The target is a Uma2 family endonuclease from Micromonosporaceae. Its binding site spans helices, strands and the loops between them, and the binder is a 113-residue nanobody.

Target sequence: MVALEEECPDDYDVTQAVEVRINRTRSFIPDVLVTTSTAAAREPSRYEAHEVVLAVEIVSPSTRSIDRVLKPTLYAQAGIPFYWRIEVEDDGLVVHTYKIDAVNEVYLETGRWTKFVDTGEPFPVNLSVDRITPRRR

Starting nanobody: DVQLVESGGGLVQPGGSLRLSCAASESIASIPQLAWYRQGPGEQRELVAVIVTPRFKQYADSVKGRFTISRDNAKNMVYLLMSNLRPEDTAVYYCNRRSSSPWGQGTQVTVSS

This is the structural model for those sequences.
Amino acid sequence: MVALEEECPDDYDVTQAVEVRINRTRSFIPDVLVTTSTAAAREPSRYEAHEVVLAVEIVSPSTRSIDRVLKPTLYAQAGIPFYWRIEVEDDGLVVHTYKIDAVNEVYLETGRWTKFVDTGEPFPVNLSVDRITPRRR
Amino acid sequence: DVQLVESGGGLVQPGGSLRLSCAASESIASIPQLAWYRQGPGEQRELVAVIVTPRFKQYADSVKGRFTISRDNAKNMVYLLMSNLRPEDTAVYYCNRRSSSPWGQGTQVTVSS
């Protein structure tokens, strides 16, 4: 999370633990969000899905199927253009990156990263996966 | 409420080109996704193109290679450049922020010989 914030251009803002309204009756609180700086400057207590650029989820073992299937399905249907799923696997943290297929409203996997997340979307990012590991505090 | 006003439609022959414009009443810098939709006679409104960043654009299969979406945040404008137009591109074209309502009035594009 701090590592993503350090890579984030001034046009975007990285936030934790803010609710995103997906539809009339459903909201989620992604572990990390990226929005535009202009939207974040309003200091909202809740974002609408159309204000979100990237949603990041850290999958816990106890909620695996919900986090792997339900949330990304609903995020894609809400039009959130980028989605990252972070999961502890056999040899450590793995980051799965996705982009939306806006026409079909599904996510397409763009990468599986074990050492560095190296992507140009939503903005140029080169992050060590080790730095994404929760720091002790 | 941001208002989005479409313009630039008209009558054009098959193979022709048009550039549609969408003027926003307020800054679009806070709106990460902007899109063009269209609705043909008796059809449901469909997504035509979406832009998030200058490098992230997506298109419906029916228009890939022929249409180009762009945005100019400084001018509060979204554009759709349409080339090699076909009769099936005949529709009212709408600009929106990838949310539902409200829709603008749209701009009519008619492709006919």

Nothing here is measured in a lab: the structures and the effect of every swap are computed predictions. Numbering runs sequentially along each chain, with no antibody scheme. Each mutant is compared with its parent, the best design so far.

At the start, the nanobody's CDR1 loop lies against target residues including T38, H50 and V53. CDR2 covers the target's P81, F82 and the stretch from K99 to A102, framework residue L47 meets target A102 and V103, and CDR3 rests on target H50.

The first mutant swaps F to A at position 56, in CDR2. Relative to the parent, the predicted interaction is neither stronger nor weaker. The phenylalanine ring lies against target F82, K99 and I100, while alanine reaches only F82. Binder T53 and R55 pick up target P122 and P124, which may compensate, although some packing by CDR1 and CDR3 is lost.

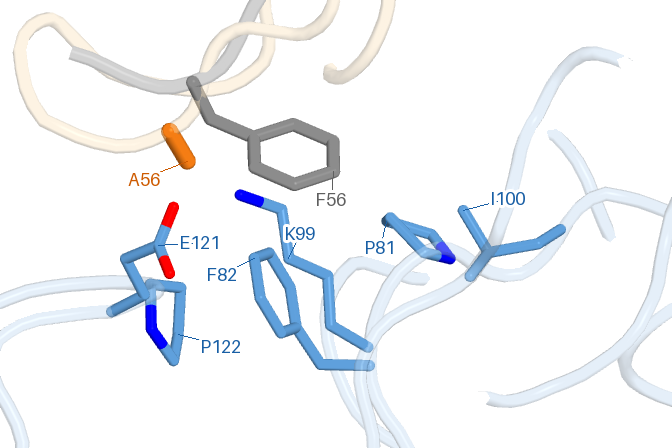
F to A at binder position 56, with the old side chain gray, the new one orange, and target residues including F82, K99 and I100 blue. Here and below, any dashes link polar atoms that lie close in one sampled model; the discussion ignores those that don't recur across predictions.

The next mutant carries F to Y at position 56, and its predicted affinity roughly matches the parent's. Tyrosine keeps a ring against target F82 and K99 and hydrogen bonds to the backbone of target I100. A new hydrogen bond need not be a net gain, since both partners must give up bonds to water.

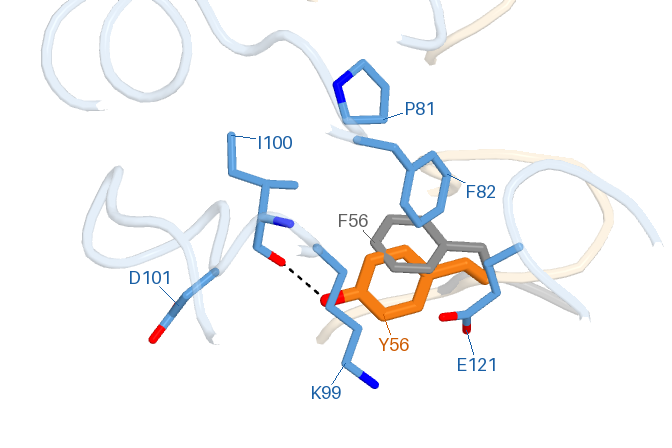
F to Y at binder position 56, beside target F82, K99 and I100.

If you swap Q to M at position 58, in CDR2, predicted binding drops sharply. Glutamine hydrogen bonds to the target backbone at I100 and A102, and with methionine the nanobody can no longer be placed reliably on the target. Methionine is similar in size but has no amide, which suggests that those bonds anchor the interface.

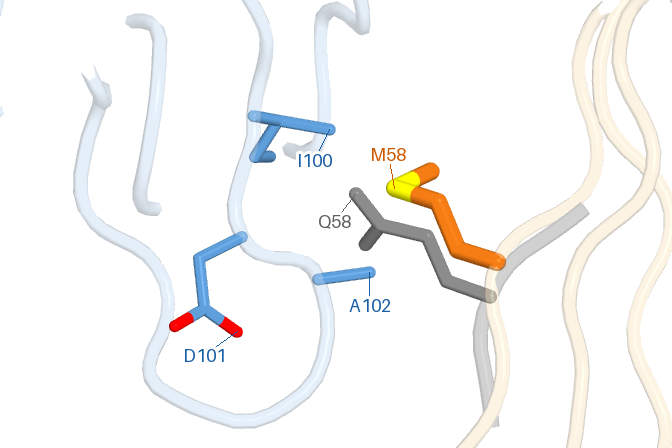
Q to M at binder position 58, beside target I100, D101 and A102.

Think of R to I at position 98, in CDR3, as neutral for predicted binding. Here arginine only grazes the target, and isoleucine settles against target G79. That small hydrophobic contact seems too little to matter.

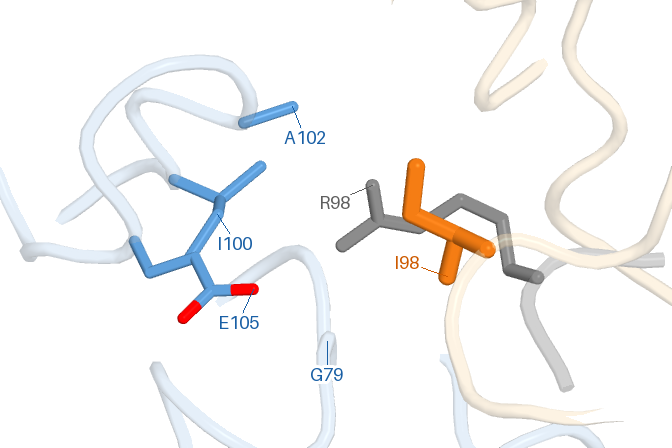
R to I at binder position 98, near target G79, I100, A102 and E105.

Relative to the parent, P to V at position 32, in CDR1, makes the predicted interaction stronger. Proline sits against target T36, H50, E51 and V53. Valine trades T36 for target V52 and P81, and its backbone hydrogen bonds to the backbone of target H50. Proline has no backbone NH to donate, so the gain plausibly combines that bond with a better fit. Binder S99 loses touch with target H50, but this mutant becomes the parent.

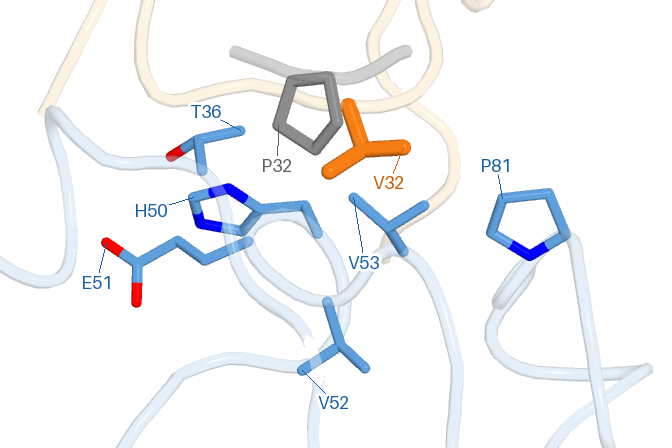
P to V at binder position 32, among target H50, E51, V52, V53 and P81.

With V to I at position 52, in CDR2, computed affinity is about level with the parent's. Both side chains lean on target P81, and the extra carbon finds no new partner. Binder F56 meanwhile slips off that same proline.

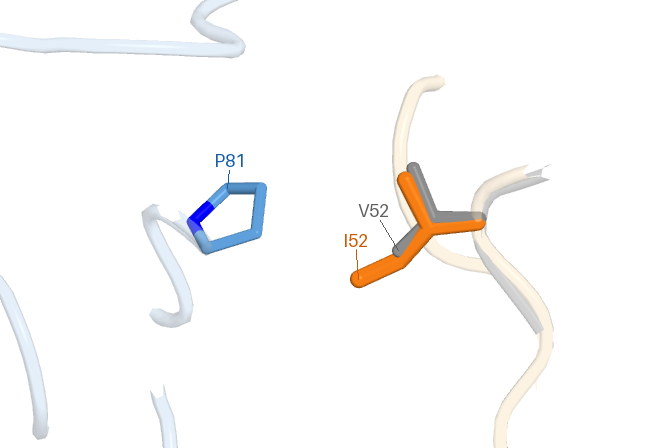
V to I at binder position 52, beside target P81.

If you swap F to T at position 56, predicted binding goes down. In this parent the ring touches target P81, F82, K99 and I100. Threonine keeps only F82 and adds a hydrogen bond to target E121. Alanine is tolerated in the starting design, so losing the ring is probably not the whole story. A polar, branched side chain may suit the spot poorly, or the ring may matter more in this parent.

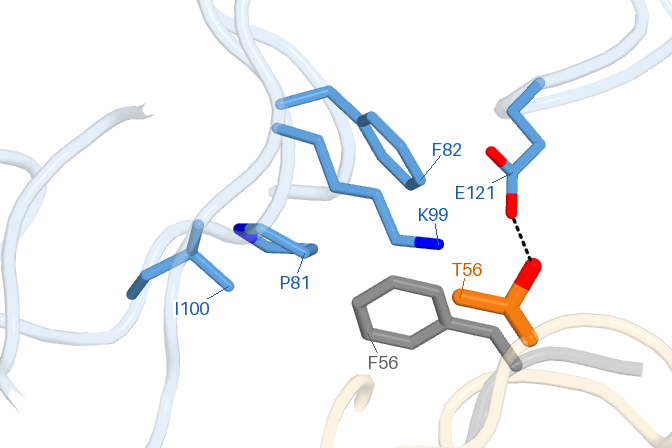
F to T at binder position 56, near target P81, F82, K99, I100 and E121.

Think of V to L at position 32 as a downgrade to predicted binding. Leucine touches target T36, V53 and P81, but gives up the packing along target H50 to V52 and the backbone bond to H50. Binder S30, V50 and F56 also lose contacts, as though the longer side chain props the surfaces apart.

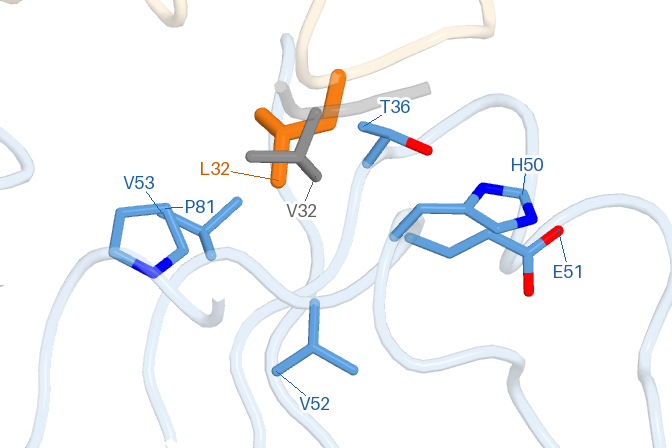
V to L at binder position 32, among target T36, H50, V53 and P81.

Compared with the parent, V to I at position 32 weakens the modelled interaction. Isoleucine keeps the backbone bond to target H50, so that bond alone cannot explain valine's advantage. Like proline and leucine, it touches target T36 and misses target V52. The likely lesson is that valine's size and shape let it seat particularly well.

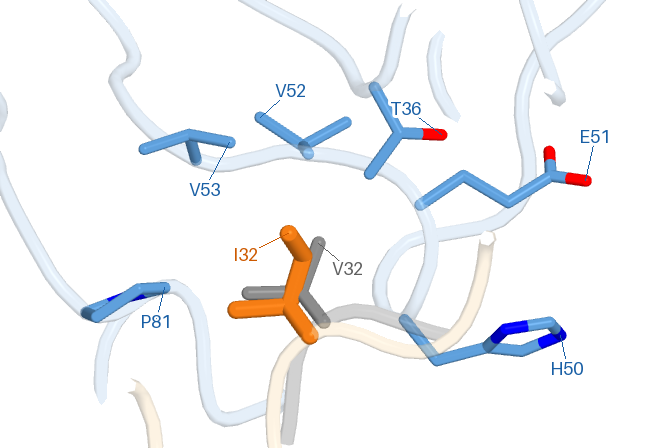
V to I at binder position 32, among target T36, H50, V52, V53 and P81.

With R to F at position 98, predicted affinity rises above the parent's. In this parent, arginine touches target A102, hydrogen bonds to its backbone and forms a salt bridge with target E105. Phenylalanine gives up those polar bonds and lies across target G79, A102 and E105. A broad ring may cover this patch better than flexible arginine or the smaller isoleucine, though isoleucine's result comes from a different parent. F98 is carried forward alongside V32.

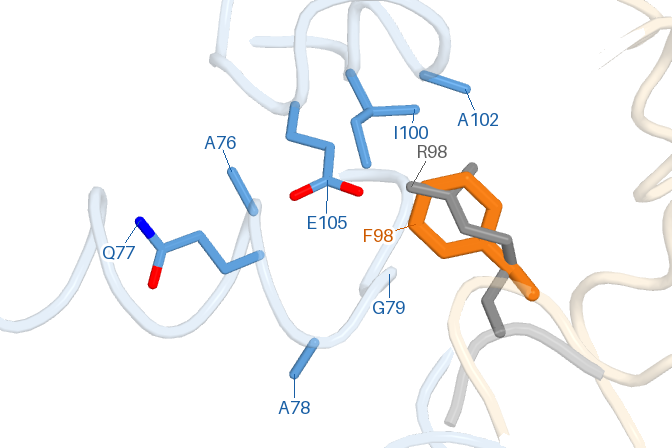
R to F at binder position 98, near target G79, I100, A102 and E105.

If you swap S to V at position 99, in CDR3, predicted binding stays put. Serine only brushes target Q77 and E105. Valine reaches target A78, but binder F98 loses its contact with target E105, so the changes may cancel.

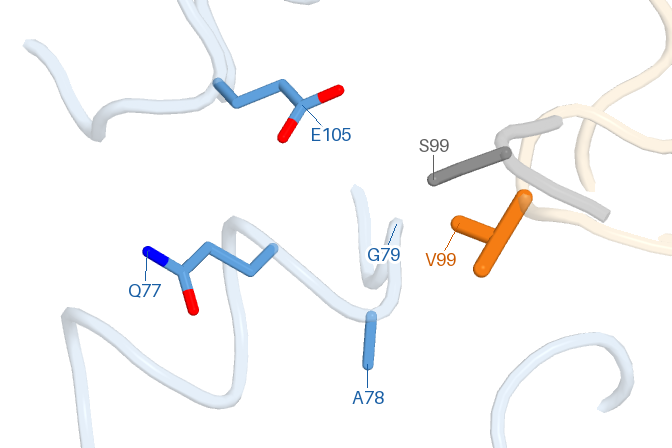
S to V at binder position 99, near target Q77, A78 and E105.

Think of Q to A at position 33, in CDR1, as an upgrade to predicted binding. Glutamine hydrogen bonds to the backbone of target G79, whereas alanine makes no lasting contact. The gains appear elsewhere: the backbone of binder S30 bonds to target T36, binder Q58 packs against target A102, and binder F98 trades target E105 for I100. Trimming the side chain may let its neighbours settle closer. This mutant becomes the parent.

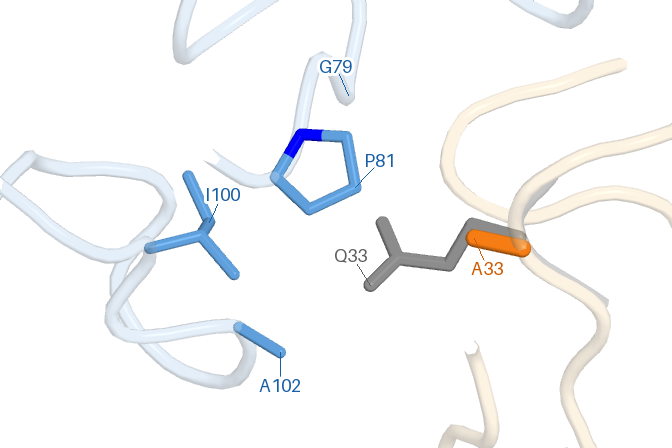
Q to A at binder position 33, near target G79, P81, I100 and A102.

Relative to the parent, T to G at position 53, in CDR2, makes the predicted interaction weaker. Both residues only skim target Y12, so direct contacts don't explain it. Binder S99 gains a bond to the backbone of target Q77, but binder F56 loses target K99 and I100, and binder Q58 stops packing against target A102. Glycine's flexibility may loosen CDR2.

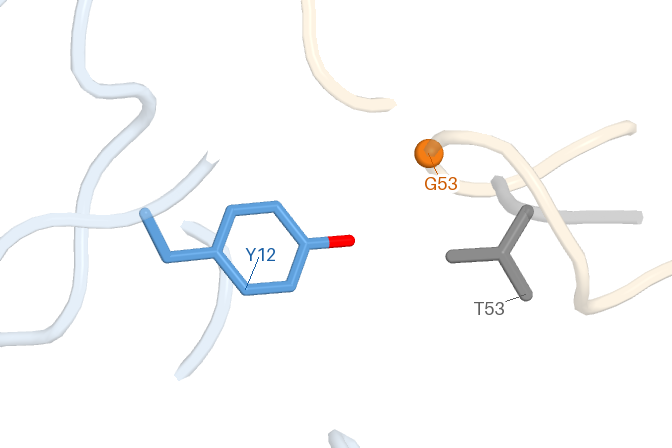
T to G at binder position 53, near target Y12.

With V to I at position 52 in the current parent, computed affinity is about unchanged. Either residue rests on target P81. Nearby contacts reshuffle: binder T53 gains a backbone bond to target Y12, while binder F56 trades target K99 and I100 for P122. Valine stays.

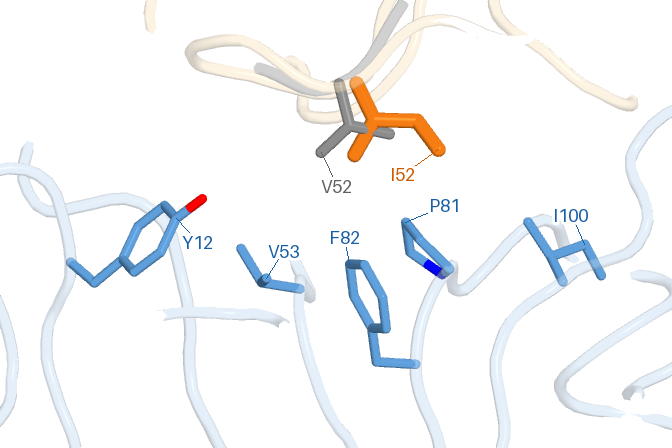
V to I at binder position 52, near target Y12, P81, F82 and I100.

If you swap S to V at position 99 in this parent, expected binding holds about steady. Serine now hydrogen bonds to target E105, and valine replaces that bond with packing against target A78 and G79. It looks like an even trade, and serine stays.

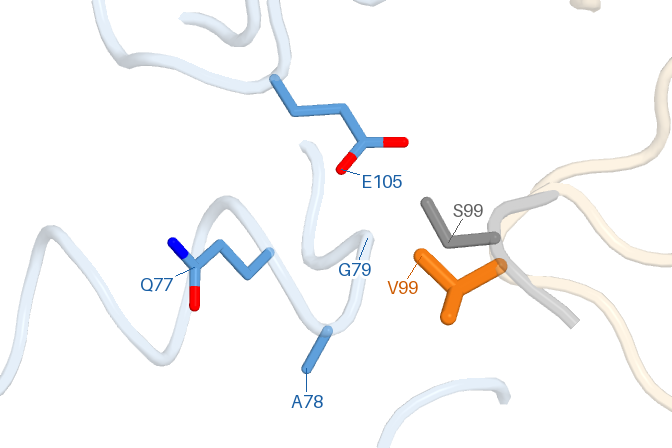
S to V at binder position 99, near target A78, G79 and E105.

The best design overall combines P to V at position 32, Q to A at position 33 and R to F at position 98. It is predicted to bind far better than the starting nanobody, with a confidently modelled interface.

Final sequence: DVQLVESGGGLVQPGGSLRLSCAASESIASIVALAWYRQGPGEQRELVAVIVTPRFKQYADSVKGRFTISRDNAKNMVYLLMSNLRPEDTAVYYCNRFSSSPWGQGTQVTVSS

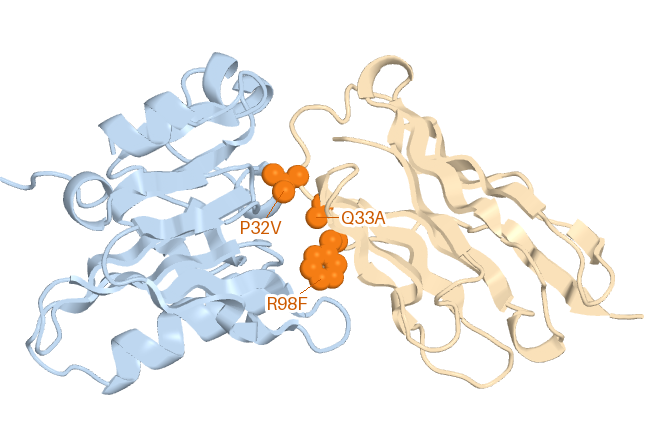
The final complex, with the target pale blue, the binder pale orange and the side chains that differ from the start as orange spheres.

The predictions favor a binder that hydrogen bonds to this target's backbone and fits closely around those bonds. They favor glutamine at binder position 58, reaching the backbone of target I100 and A102, and valine at position 32, pairing with the backbone of target H50 and nestling against target V52, V53 and P81. They also favor an aromatic ring at position 98, over target G79, I100 and A102, and a small residue at position 33. Binder L47, V50 and V52 supply further hydrophobic contact, while positions 52 and 99 tolerate the modest swaps tried.

The swaps to avoid, by these predictions, are methionine at position 58 above all, then proline, leucine or isoleucine at 32, glycine at 53 and threonine at 56. Side-chain polar bonds are best judged individually: the designs fare better without those at positions 33 and 98, and far worse without those at 58.